# Fitting a minibinder to a yeast bromodomain

The target was the bromodomain of Bromodomain-containing factor 2 from Saccharomyces cerevisiae: EAEELPPHQSKYLLSSIKATKRLKDARPFLKPVDPIALNIPHYFNYVQTPMDLSLIETKLQGNVYHSVEQVTSDFKTMVDNCLNFNGPESSISSMAKRIQKYFEKKLSAM

The starting design was an 86-residue helical minibinder: PLSLYKRYLIIFHSLAKRYLANGGLDPKEVDAAFDKFISEANVDPDIKDDNITKIIGIYSQLYFIVRTKEDVKPLIALIEEYMAAA

Here is the predicted structure of the unmutated complex.
Amino acid sequence: EAEELPPHQSKYLLSSIKATKRLKDARPFLKPVDPIALNIPHYFNYVQTPMDLSLIETKLQGNVYHSVEQVTSDFKTMVDNCLNFNGPESSISSMAKRIQKYFEKKLSAM
Amino acid sequence: PLSLYKRYLIIFHSLAKRYLANGGLDPKEVDAAFDKFISEANVDPDIKDDNITKIIGIYSQLYFIVRTKEDVKPLIALIEEYMAAA
Repeated sequence: EAEELPPHQSKYLLSSIKATKRLKDARPFLKPVDPIALNIPHYFNYVQTPMDLSLIETKLQGNVYHSVEQVTSDFKTMVDNCLNFNGPESSISSMAKRIQKYFEKKLSAM
Repeated sequence: PLSLYKRYLIIFHSLAKRYLANGGLDPKEVDAAFDKFISEANVDPDIKDDNITKIIGIYSQLYFIVRTKEDVKPLIALIEEYMAAA
């Protein structure tokens, strides 16, 4: 039996995602990757589950999540997609890791 | 003066052309151009989100091509299409 996140957790997570979106390093992760518009059809060979900060925000607003772990899993998927497609040493992957550290700090204070 | 978007279309076009001519490119050069673009985009009030998305996409494609040694010619064509429309 799945339950909704407690309102205080949901509110805190939503606030934390919004704060993360305001970081300068979050710029590449604000919207979904559009492989068709970018003519990179091989993107889905590397990324099975697309994820971005706007989708996480939308899922929080729609009360889709049943645990904090589900939110952190989506965030991790977003970061891992970037590492898998762009390589762990790319500048964009460094940005992904920095916003992940930021978000983890917000979670530890919850 | 050229818009930030037009400048970085030219910069990434040049990098892609160098990859084609040399059969390779140092991925650090691609990263350096991207880092500078993001730094400038974060303080440029005129650059549009759609154009930021296009530059990010170009960066990701070029970085992927350089790392995997794929054919860069489709990316060059895409950048030239964007340059013509800009």

The site on the target included the basic residues K24 and R27, a stretch from L38 to I40, and a region from F85 to M95 where a loop runs into a helix. The binder faced it mainly with helices 2 and 3. Every structure and binding outcome here came from computation rather than experiment.

## Helices 2 and 3 against the target

The first candidate was D49N, at a helix 3 aspartate that only grazed the target's R27 and K31. It was predicted to leave the binder less able to bind. The asparagine stayed just as peripheral, so losing a negative charge near two basic residues may have been the cost.

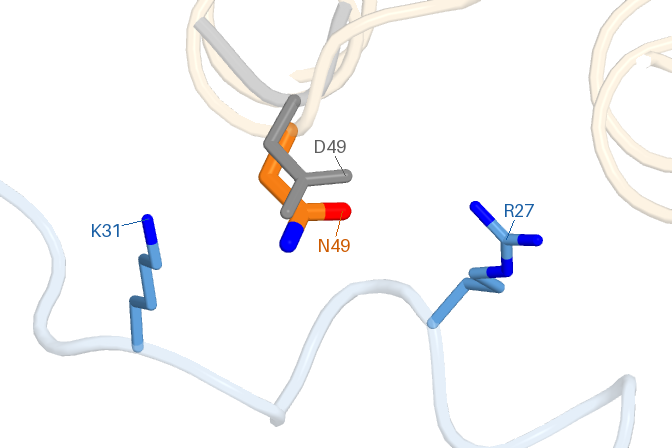
D49N beside target R27 and K31, with the old side chain gray, the new one orange and target residues blue. Dashes in these pictures mark polar contacts in a single prediction; the text counts only contacts that most of the models share.

Next came D31N+S60I. On helix 2, D31 had rested against target S90 and S91 and hydrogen-bonded to S91; on helix 3, S60 had hydrogen-bonded to target N86. The pair behaved as an improved binder in the model and became the best design so far. N31 added hydrogen bonds to the target's E89 backbone and S91, while I60 nestled against target I40, F85 and I92. A richer polar network and better hydrophobic packing could each have helped, but their shares could not be separated.

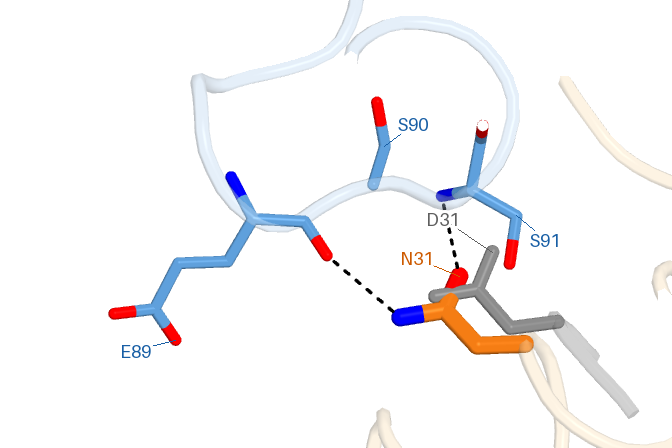
D31N beside target E89, S90 and S91.

Y59E replaced a helix 3 tyrosine that hydrogen-bonded to the target's S91 backbone and leaned on its I92. Predicted binding went down. Glutamate hardly reached either residue, and its charge probably made a poor substitute for a ring beside isoleucine.

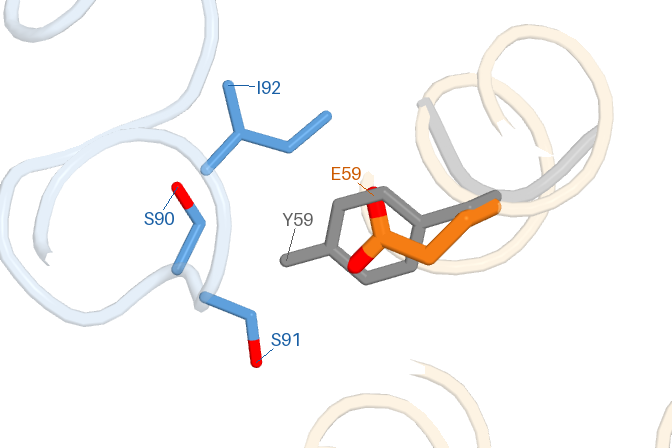
Y59E beside target S90, S91 and I92.

## Along the target's F85 to S91 stretch

N31H changed the asparagine that hydrogen-bonded to target E89 and S91. The binder was expected to be far less able to bind. Histidine kept only a contact with target S90, suggesting that its ring could not reproduce the amide's bonding geometry.

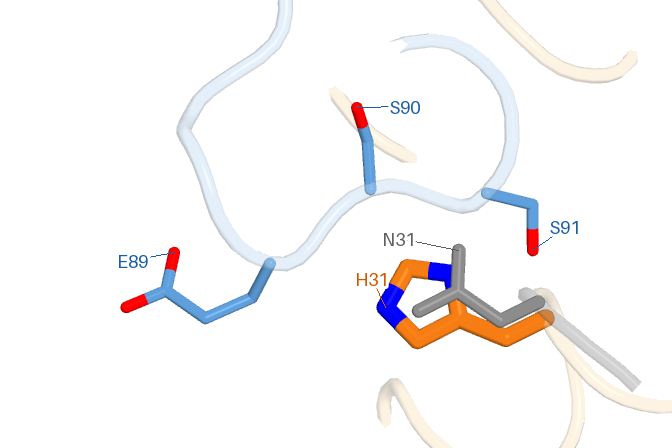
N31H beside target E89, S90 and S91.

R67S shortened a helix 3 arginine that hydrogen-bonded to the target's F85 backbone. In the model, it behaved much like the best design so far, and it was not kept. Serine made no lasting contact, so the arginine's bond apparently contributed little.

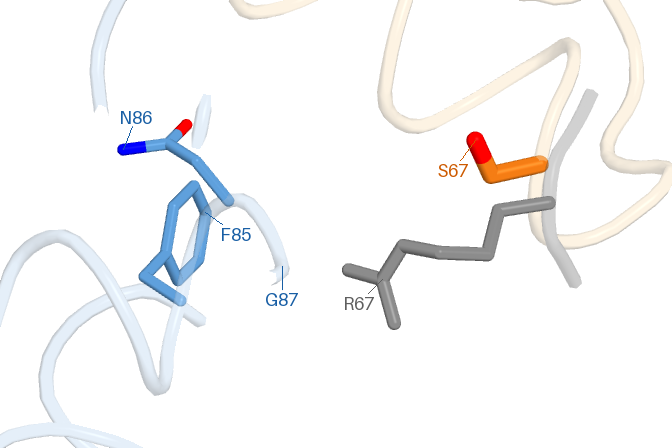
R67S near target F85, N86 and G87.

## From the target's basic patch to L38

N42D altered a helix 2 asparagine lying against target K24. Computed binding went up, and the substitution was carried forward. Aspartate made the same contact, so the contacts alone did not explain the gain; attraction to the target's K24 and R27 was a plausible cause.

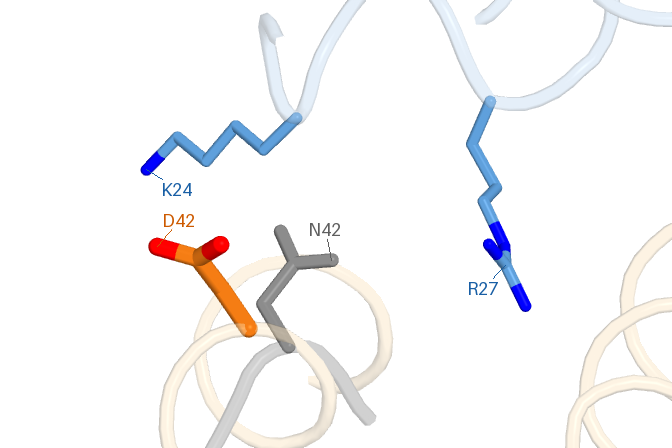
N42D beside target K24 and R27.

I56Y+Q61F placed two aromatic rings on helix 3. I56 had touched target R27 and P28, while Q61 had hydrogen-bonded to the target's L38 backbone and N39. The pair was predicted to leave the binder much less able to bind. Both rings still touched the target, but the glutamine's hydrogen bonds disappeared, as did a salt bridge from binder D49 to target R27. Lost polar contacts or added bulk could have been responsible.

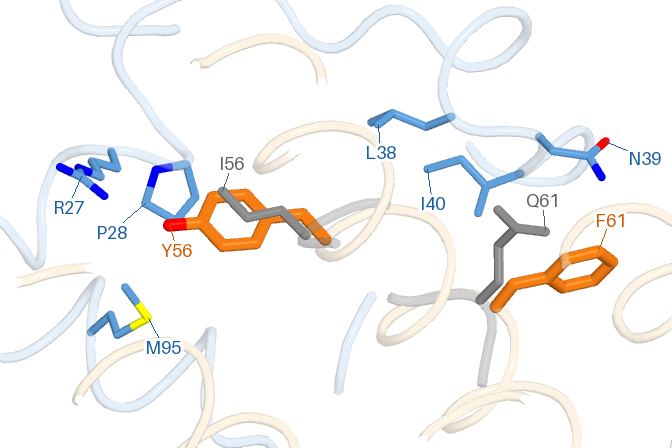
I56Y+Q61F among target residues including R27, P28, L38 and N39.

## Helix 2 at the target's S91

N31K+D35T changed two helix 2 residues that both hydrogen-bonded to target S91. It was modelled as a severely compromised binder. No reliable binding arrangement emerged, so there were no new contacts to interpret, and neither substitution could be blamed alone.

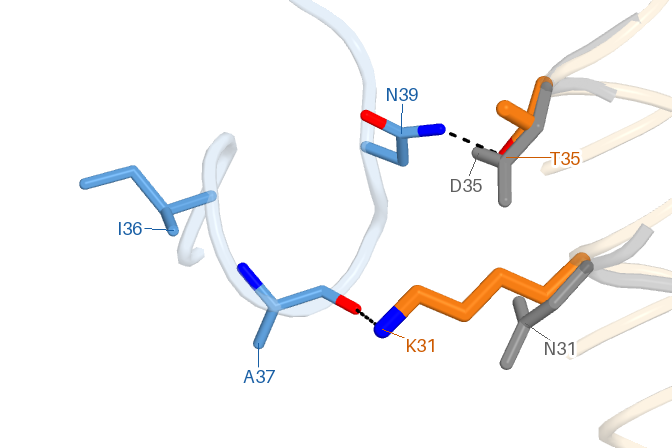
N31K+D35T near target I36, A37 and N39, with the previous binder superimposed on the new pose.

D35S changed only the aspartate of that pair. Predicted binding fell. Serine still hydrogen-bonded to target S91, but binder I56 lost target R27 and P28, and binder I60 lost target I92. The shorter side chain may have kept its bond at the price of shifting the binder.

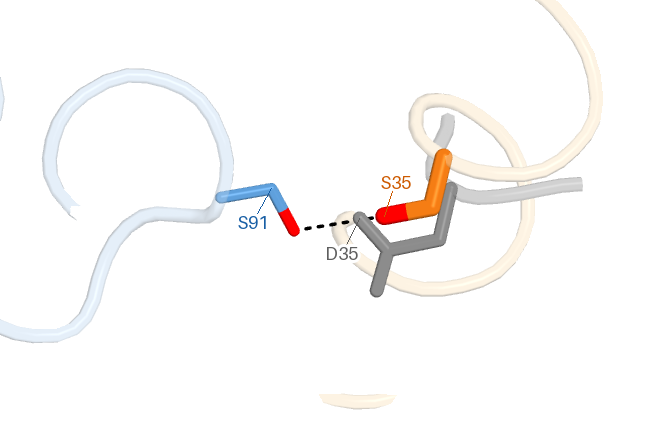
D35S beside target S91.

## The face of helix 3

G57W+Q61S replaced a glycine that just brushed target L38 and the glutamine bonded to target L38 and N39. The binder was expected to be less able to bind. Tryptophan met target V33 and L38, and serine kept the L38 backbone bond but let go of N39. Binder N31 also lost part of its hold on target S90 and S91, so the new packing may not have repaid the lost polar contacts.

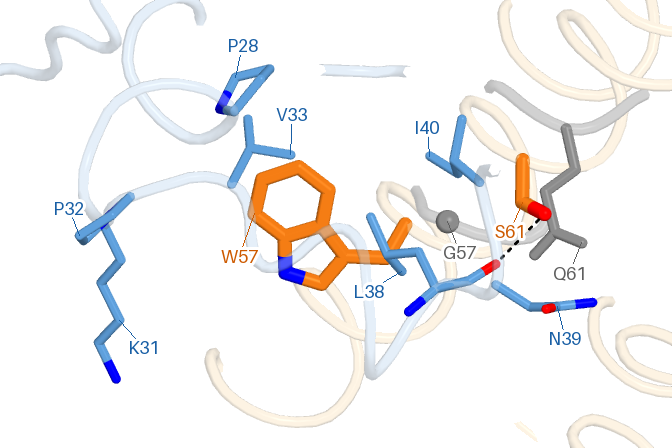
G57W+Q61S among target residues including V33, L38, N39 and I40.

Y63H exchanged a tyrosine resting on target S90 for a smaller ring. It was modelled as roughly equivalent to the best design so far, and tyrosine stayed. Histidine preserved that contact and added a hydrogen bond to the target's N86 backbone, apparently for no net benefit.

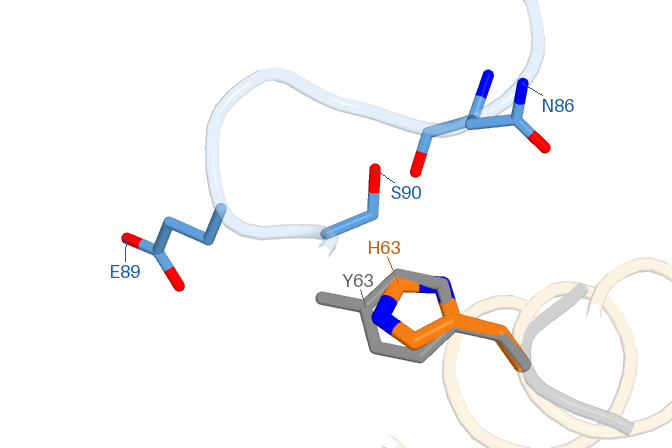
Y63H beside target N86, E89 and S90.

I60H replaced the isoleucine seated against target I40, F85 and I92. Computed binding dropped sharply. Histidine still touched F85 and I92 and, like the original serine, hydrogen-bonded to target N86. This largely hydrophobic spot seemed to reward a nonpolar fit more than that bond.

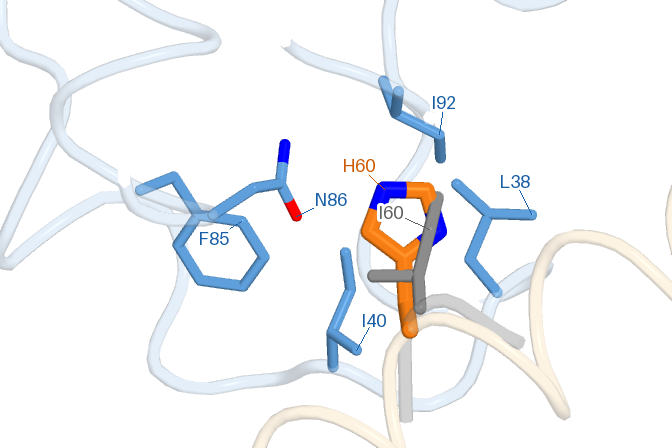
I60H among target L38, I40, F85, N86 and I92.

## Helices 2 and 4

I38E put a charge on helix 2 where isoleucine had touched target K24 and M95. It was predicted to leave the binder less able to bind. Glutamate kept the M95 contact and formed a salt bridge with target R27, but binder D49 lost its own bridge and binder I56 lost its packing. The new ion pair probably came at the expense of better contacts.

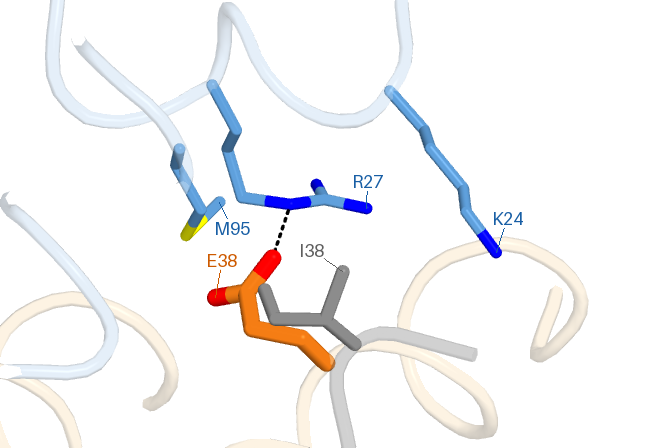
I38E beside target K24, R27 and M95.

Y82K changed a helix 4 tyrosine that had no persistent target contact in the best design so far. It behaved as a comparable binder in the model and was not adopted. Lysine found no stable partner either, which likely explained the indifference.

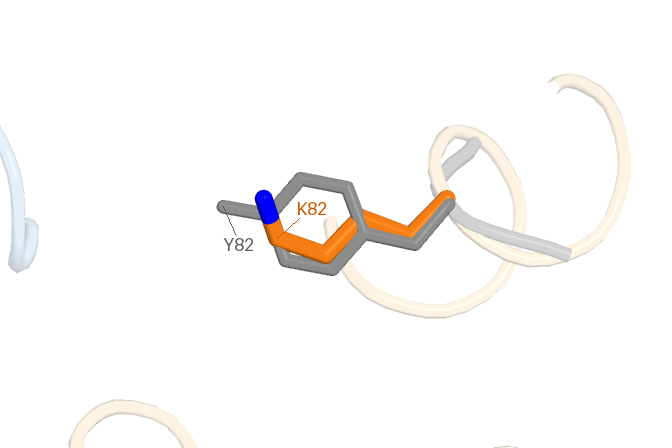
Y82K, with no target residue near enough to draw.

N31Q lengthened the amide bonded to target E89 and S91 by one methylene group. Predicted binding went down steeply. Glutamine still touched target S90 and bonded to the S91 backbone, but the rest of the network was gone. As with histidine, geometry appeared to matter more than polarity alone.

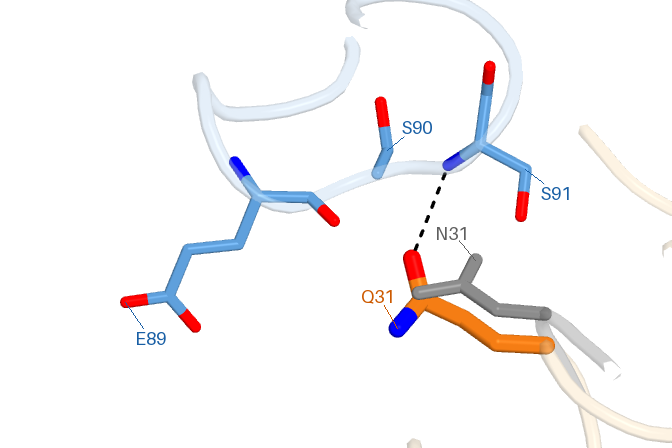
N31Q beside target E89, S90 and S91.

S39D replaced a helix 2 serine that scarcely reached target K24. The binder was expected to be slightly better able to bind, and the substitution was kept. Aspartate formed a salt bridge with K24, the likely source of the small gain.

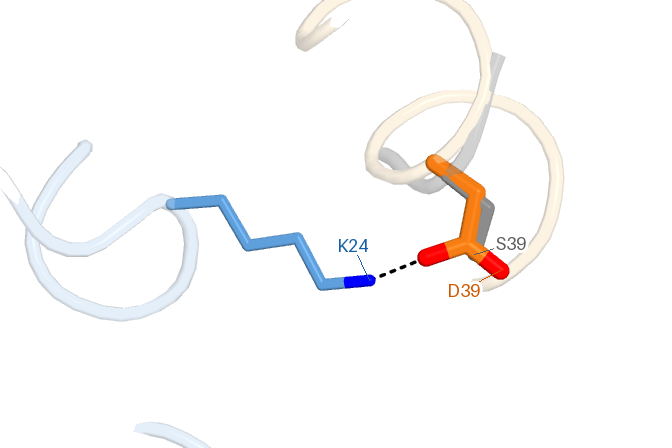
S39D beside target K24.

## The whole interface

The best design overall carried D31N+S39D+N42D+S60I and was predicted to bind far better than the start, with a confidently modelled interface.

Its sequence was: PLSLYKRYLIIFHSLAKRYLANGGLDPKEVNAAFDKFIDEADVDPDIKDDNITKIIGIYIQLYFIVRTKEDVKPLIALIEEYMAAA

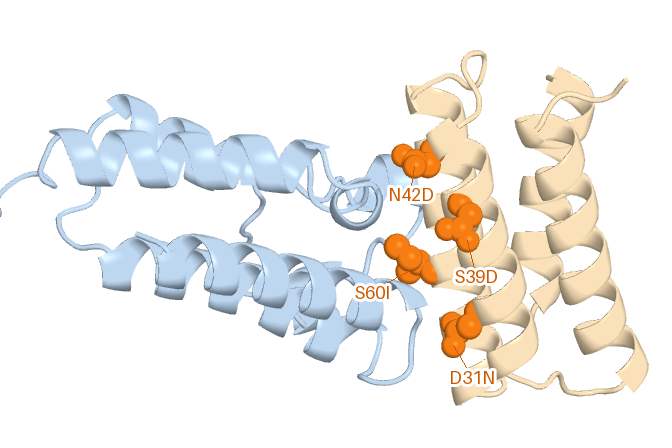
The final complex, with the target pale blue, the binder pale orange and side chains that differ from the start as orange spheres.

The predictions favored a precise polar fit to the target's E89 to S91 segment, supplied by binder N31, D35 and Y59. They favored aliphatic side chains at binder position 60, against target F85 and I92, and at position 38, against target M95. Near the target's K24 and R27, they preferred aspartates at binder positions 42, 49 and, more mildly, 39. Binder I56 and Q61 looked worth keeping, though they were changed only in double substitutions, while positions 63, 67 and 82 tolerated the replacements tried.

The binder changes to avoid were larger side chains at 31, serine at 35, histidine at 60, and glutamate at 38 or 59. In these models, a new hydrogen bond or salt bridge did not make up for disturbing a good hydrophobic fit.